Student: A phenylalanine lies midway along this site, with an aromatic patch to one side and a histidine and an arginine to the other. The target is a universal stress protein from Roseibacillus.

Target sequence: MKRILAAIDFSDVSSEVLAQTAALAQATGAQVTLVHGIEQLAAFYDIYGYTIPDVTSFETHARQRAQKALEERAQELQLSPDRYQTRVLTGPLVDSLIDCAREIDADLIVLGSHGHGIVARMLLGSTAQRIVNEAVLPSLIVPA

Starting binder: MRSALTEEFRTIFEETMGTLTRRFNKAVEDGSDDSEIRKLERQAIRLMRIFKKFYAEVEREER

Co-folded model of the target and the binder:
């Protein structure tokens, strides 16, 4: 195992995703790419012909804040800086995760079973379900 | 009928999203509390998701 792609959404499960990723990276010597996806408002609304004032500035600020938060949470990996990278993804989340996994030649995707506002005790979240069905590589689903 | 409802929804959505994006941008630029900025961000994302669901439903019904 050489490359782990770990995805967090800053929900309650994110600490457990980070802990499991850290344990795997320590045990295997794998590199970690830690990612977080944000909504891409401008591209979506262009398709439907809507105009949203200041949406480009909104996306720039949201991306910058997400990147800072991601870098702060990456400290929980307890890895030296040369063992991990952080990346904010934009666009459709599942497609972006799969594209990122291919780009970095990931051996494993790690993600939580659910995100914000999901009834986790009964069902996988929609992102986890789609990754299991679509990614065509090993996935580790971390429960709450 | 669809056109009339879609245009009314479009107008309300654009005005509300415009207000939320401007407030978010100003809060970030002014260095407001992180909790206020996150609240505005969540509101804008939630509204966008409602909009996506609405138009996905409209497109499905047109087929």
């Amino acid at each position: 195992m050489k490359r782990i792609l770990a995805a967090i959404d800053f929900s309650d499960v994110s600490s457990e995703v980070l802990a499991q990723t850290a344990a795997l990276a320590q045990a295997t010597g794998a590199q970690v790419t830690l990612v977080h996806g944000i909504e891409q408002l401008a591209a979506f609304y262009d398709i439907y012909g809507y105009t949203i004032p200041d949406v480009t500035s909104f996306e720039t600020h949201a991306r910058q804040r997400a990147q800072k938060a991601l870098e702060e949470r990456a400290q929980e990996l307890q890895l030296s800086p040369d063992r991990y990278q952080t990346r904010v993804l934009t666009g459709p989340l599942v497609d972006s995760l799969i594209d990122c996994a291919r780009e970095i030649d990931a051996d494993l995707i790690v993600l939580g079973s659910h995100g914000h506002g999901i009834v986790a005790r009964m069902l996988l979240g929609s992102t986890a379900q789609r990754i299991v069905n679509e990614a065509v590589l090993p996935s580790l689903i971390v429960p709450a | 009928m669809r056109s009339a409802l879609t245009e009314e929804f479009r107008t309300i959505f654009e005005e509300t999203m415009g207000t939320l994006t401007r407030r978010f941008n100003k809060a970030v630029e002014d260095g407001s509390d992180d909790s206020e900025i996150r609240k505005l961000e969540r509101q804008a994302i939630r509204l966008m998701r409602i909009f996506k669901k609405f138009y996905a439903e409209v497109e499905r019904e047109e087929r």

Tutor: The binder lays two helices across that site. All structures and outcomes here are computed predictions, untested by experiment.

Student: Binder Met48, in the second helix, touches target Glu39, Leu41 and Tyr45. Assume M48F is introduced. Is binding predicted to drop?

Tutor: No, it's predicted to rise, and this becomes the running best. The ring keeps those partners and adds target Phe44, probably filling the aromatic patch more fully.

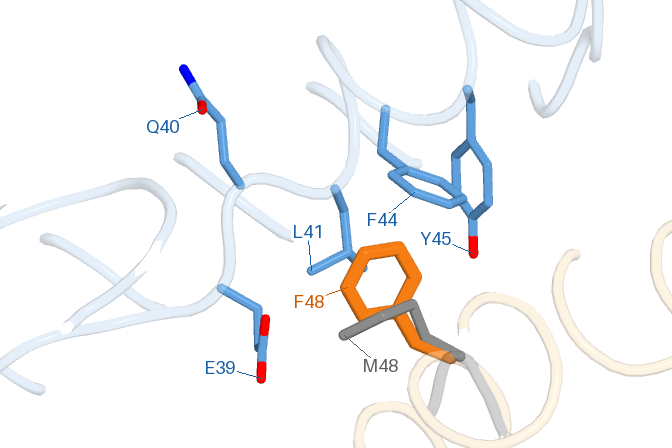
M48F beside target Glu39, Leu41, Phe44 and Tyr45, with the old side chain gray, the new one orange and the target blue. Here and below, any dashes link polar atoms that lie close in one sampled model; the text counts only contacts that most of the models share.

Student: Binder Asn25, in the first helix, hydrogen-bonds to the backbone of target Asp54 and Phe58, while binder Phe51 touches target Phe44, Tyr45 and Tyr50. Is N25L with F51W favourable or unfavourable?

Tutor: Unfavourable, as predicted against the running best. Leucine cannot make those bonds, and tryptophan loses target Tyr45. Either swap could be responsible.

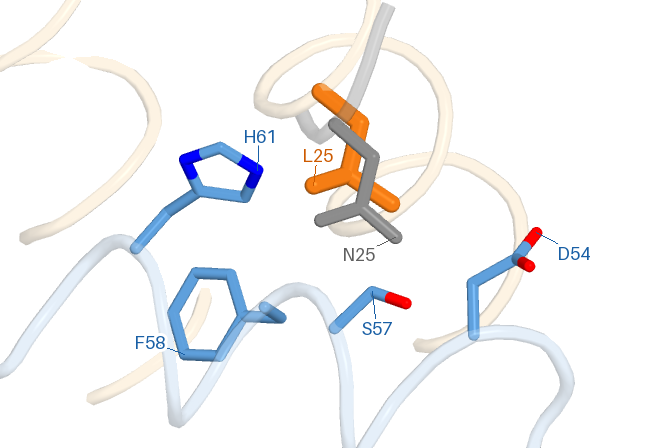
N25L with target Asp54, Ser57, Phe58 and His61.

Student: With N25S alone replacing that backbone-bonding asparagine, does the binder attach better?

Tutor: No, it's predicted to attach less well. Serine bonds to target Ser57 instead, and seems too short to bridge the two backbone sites.

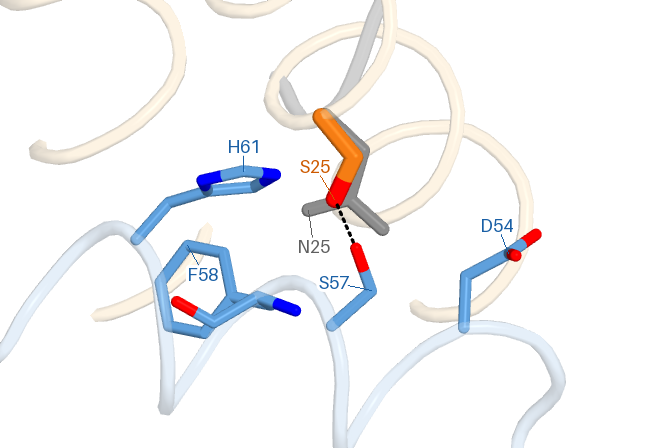
N25S with target Asp54, Ser57, Phe58 and His61.

Student: Binder Glu29 hydrogen-bonds to target His61. Verdict on E29A?

Tutor: Neutral in the prediction, so glutamate stays. Alanine makes no lasting contact, but binder Asn25 picks up a bond to that histidine, which may compensate.

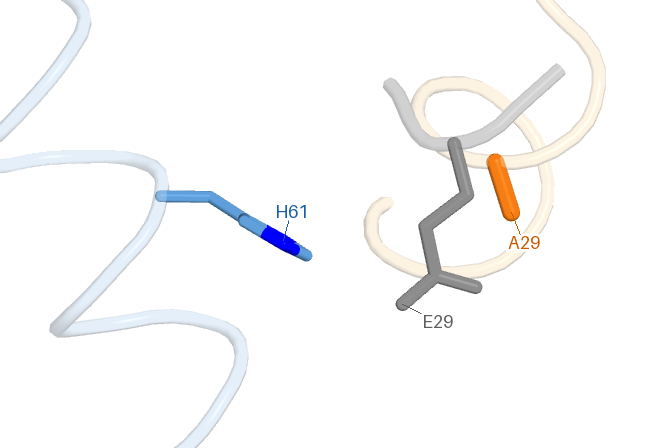
E29A near target His61.

Student: Binder Phe48 rests against target Glu39, Leu41, Phe44 and Tyr45. Up, down or flat after F48L?

Tutor: Predicted binding goes down. Leucine reaches only target Leu41 and Phe44, suggesting it is too small for the space.

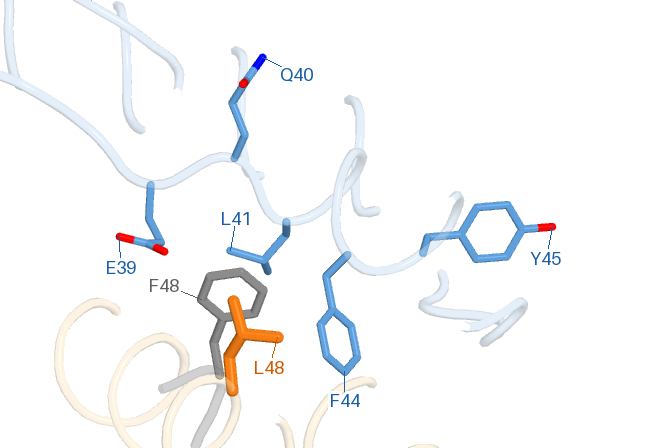
F48L with target Glu39, Leu41, Phe44 and Tyr45.

Student: Binder Tyr55, late in the second helix, touches target Tyr48 and hydrogen-bonds to target Tyr50. Is Y55E a gain, loss or wash?

Tutor: A predicted gain, and it joins the running best. Glutamate keeps those contacts and adds target Phe44, while binder Arg10 and Glu14 gain bonds to the target's loop. A slimmer side chain may let that region settle closer.

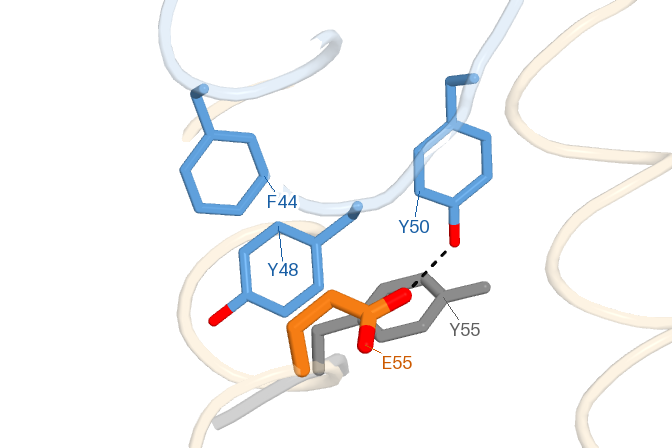
Y55E among target Phe44, Tyr48 and Tyr50.

Student: Binder Phe24 leans on target Phe58 and His61, beside binder Asn25 and its backbone bonds. Assume F24H and N25D come together. Is binding predicted to drop?

Tutor: Yes, sharply. Histidine keeps both partners, though it is more polar. Aspartate loses the backbone bonds and brings negative charge near target Asp54. Repulsion is plausible, but the two effects can't be separated.

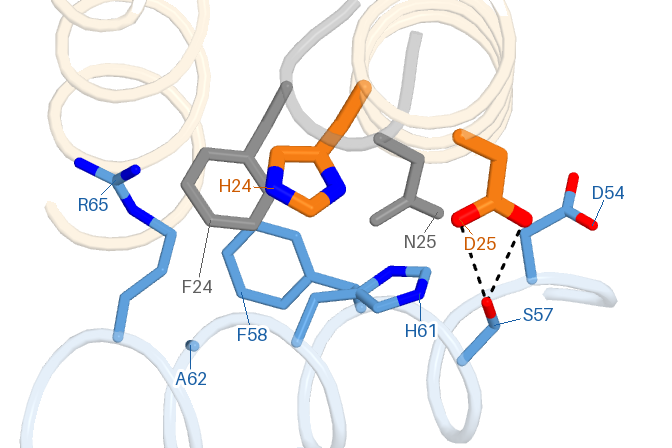
N25D and F24H with target Asp54, Ser57, Phe58 and His61.

Student: Binder Phe48 still has its four partners. With Glu55 now in the binder, is F48L favourable or unfavourable?

Tutor: Unfavourable, the prediction says. Leucine holds target Glu39 this time but again misses Tyr45, so the ring's reach to that tyrosine probably matters.

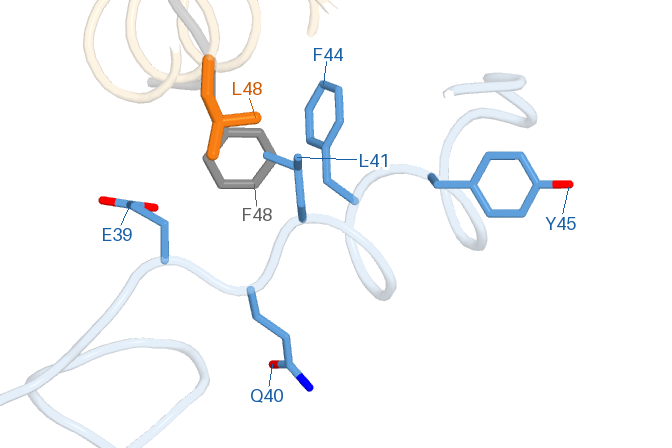
F48L in the Glu55 binder, with target Glu39, Leu41, Phe44 and Tyr45.

Student: Back to binder Phe24, against target Phe58 and His61. Does F24I make the binder attach better?

Tutor: No, it's predicted to attach far less well, and no reliable bound arrangement emerges. Isoleucine is hydrophobic too, so the flat ring's shape is probably what suits those aromatic partners.

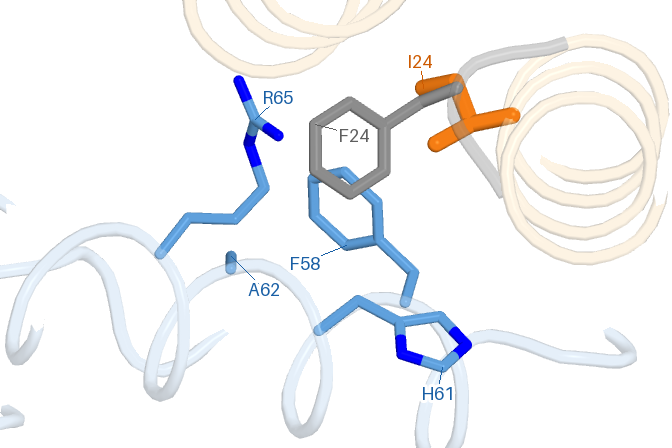
F24I near target Phe58, His61, Ala62 and Arg65.

Student: Binder Glu55 touches target Phe44, Tyr48 and Tyr50, hydrogen-bonding to the last. Verdict on E55M?

Tutor: Predicted neutral, so glutamate remains. Methionine keeps target Phe44 and Tyr48 but loses Tyr50. That suggests glutamate's advantage over tyrosine comes from a slender, flexible shape more than from charge.

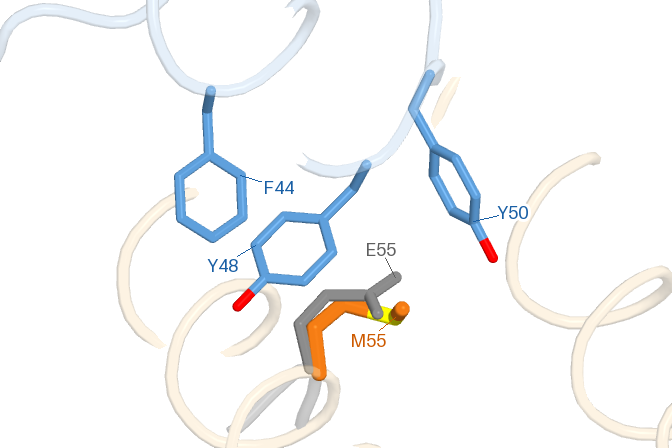
E55M among target Phe44, Tyr48 and Tyr50.

Student: Binder Ile37 lies against target Arg65, and binder Asn25 holds the target's backbone. Up, down or flat after N25D with I37R?

Tutor: Far down in the prediction, with no trustworthy placement of the binder. Each swap could put like charges together, aspartate by target Asp54 and arginine by target Arg65, but neither is tested alone.

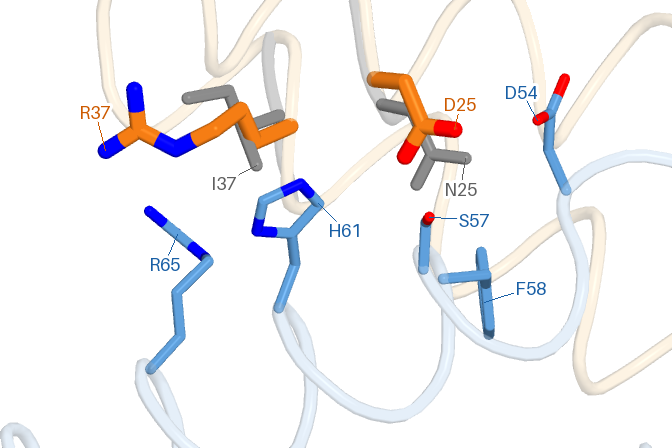
N25D and I37R laid onto the earlier design's pose, with target Asp54, Ser57, Phe58, His61 and Arg65.

Student: Binder Arg10 hydrogen-bonds to target Tyr50, and binder Ala44 touches target Phe58. Is R10E with A44M a gain, loss or wash?

Tutor: A large predicted loss. Both new residues still touch those partners, but the hydrogen bond goes. Binder Thr21 and Ile45 also lose target Phe58, and binder Met17 loses target Ile52. Methionine may prop the surfaces apart, though the charge reversal could contribute.

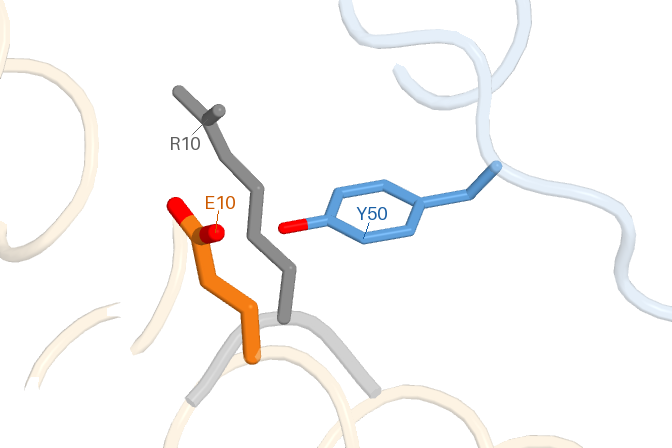
R10E beside target Tyr50.

Student: Assume A44F alone replaces that small binder residue against target Phe58. Is binding predicted to drop?

Tutor: Yes. The ring adds target Leu41, yet binder Ile45 again loses target Phe58. Bulk here seems to displace neighbouring packing.

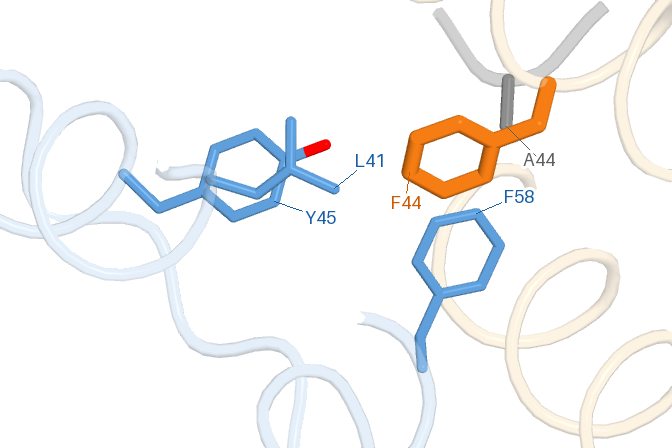
A44F with target Leu41, Tyr45 and Phe58.

Student: Binder Glu14 touches target Tyr50 and bonds to the backbone of target Thr51. Is E14L favourable or unfavourable?

Tutor: Neither; it looks neutral in the prediction and isn't kept. Leucine trades the bond for contact with target Ile52, apparently an even exchange.

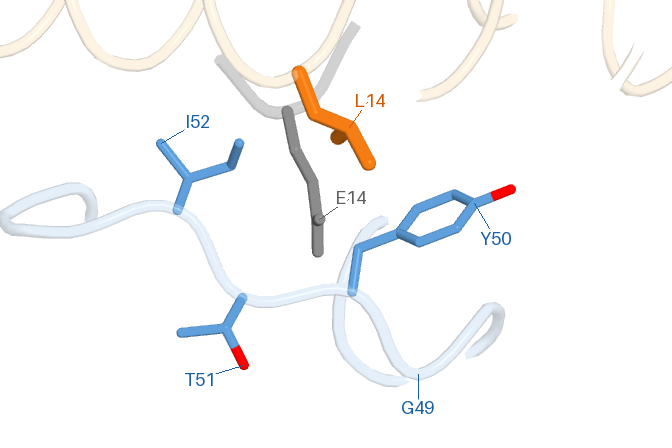
E14L beside target Gly49, Tyr50, Thr51 and Ile52.

Student: Binder Glu41 only grazes target Phe58, Ala62 and Arg65. After E41K, does the binder attach better?

Tutor: No, it's predicted to attach far less well, with no dependable docking. Lysine would put positive charge near target Arg65, and repulsion could matter even where contact is light.

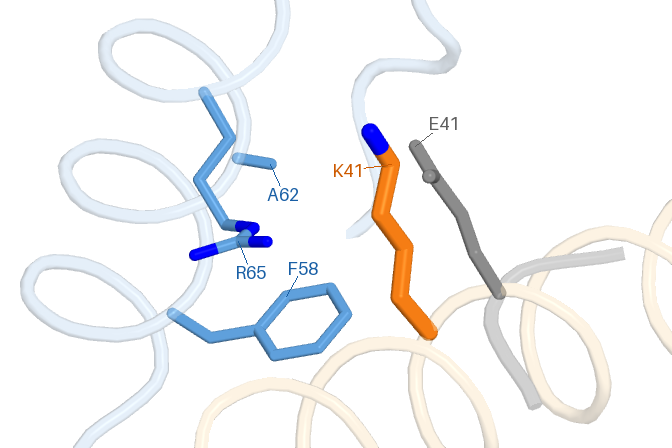
E41K near target Phe58, Ala62 and Arg65.

Student: Binder Lys52 forms a salt bridge with target Glu39 and touches target Phe44, while binder Glu59 bonds to target Tyr48. Verdict on K52R with E59A?

Tutor: Predicted neutral, so neither is carried forward. Arginine preserves both of lysine's contacts, and alanine lets go of the tyrosine. That bond looks dispensable, unless the swaps offset each other.

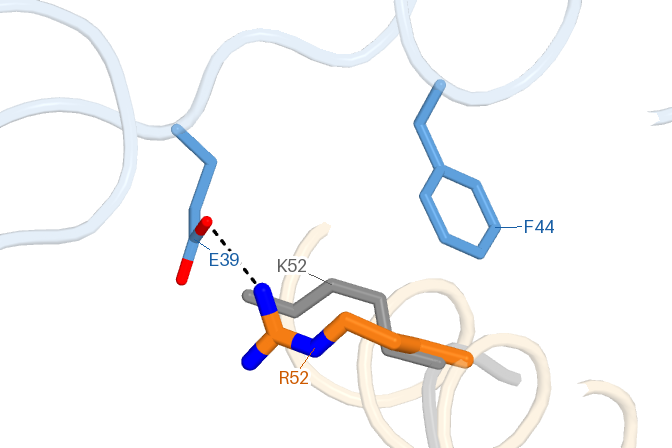
K52R with target Glu39 and Phe44.

Student: Binder Ile37 touches target Arg65, and binder Glu57 has no lasting target contact. Up, down or flat after I37V with E57Q?

Tutor: Predicted binding goes up, and both enter the running best. Valine still touches target Arg65, and glutamine stays clear of the target. The contacts don't explain the gain or show which swap supplies it.

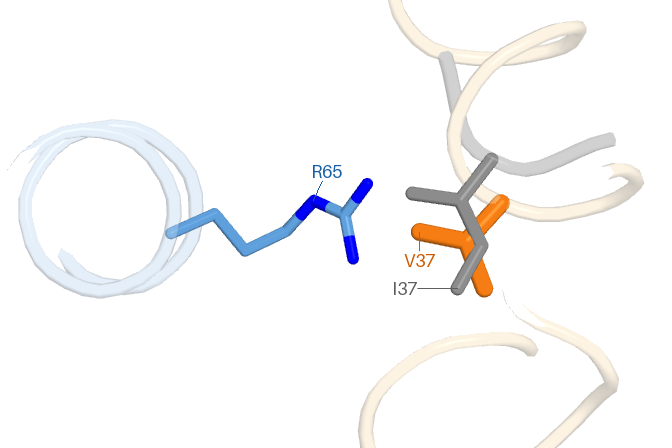
I37V beside target Arg65.

Student: Binder Thr21, in the first helix, rests on target Asp54 and Phe58. Is T21I a gain, loss or wash?

Tutor: A predicted loss. Isoleucine adds target Val55, but binder Arg10 loses a bond to the backbone of target Tyr48. A larger, greasier group may fit poorly beside the aspartate.

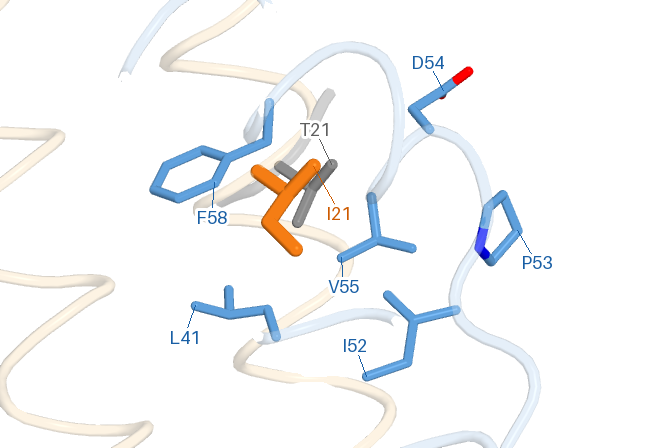
T21I with target Ile52, Pro53, Asp54, Val55 and Phe58.

Student: Which design comes out best overall?

Tutor: The one carrying M48F, Y55E, I37V and E57Q. It is predicted to bind far better than the start, with a confidently modelled interface.

Final binder: MRSALTEEFRTIFEETMGTLTRRFNKAVEDGSDDSEVRKLERQAIRLFRIFKKFEAQVEREER

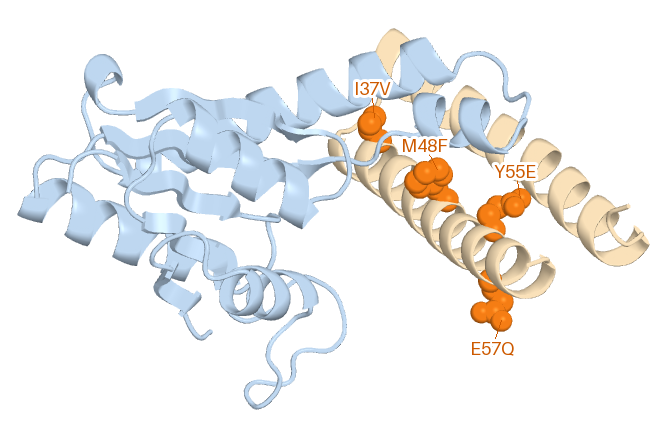
The final complex, with the target pale blue, the binder pale orange and side chains that differ from the start as orange spheres.

Student: What does this target want from a binder?

Tutor: The predictions favour two phenylalanines: binder Phe48 in the patch formed by target Leu41, Phe44 and Tyr45, and binder Phe24 against target Phe58 and His61. Binder Asn25 supplies bonds to the target's backbone. Around target Phe58, they favour small residues, binder Ala44 and Thr21, and at binder position 55 a flexible chain such as glutamate or methionine.

Charges in the final model are complementary: binder Asp34 and Glu41 pair with target Arg65, and binder Arg49 and Lys52 with target Glu39. Binder positions 14, 29 and probably 59 look tolerant. The predictions argue against trading either phenylalanine for a branched aliphatic residue, replacing Asn25, crowding target Phe58, or placing positive charge near target Arg65.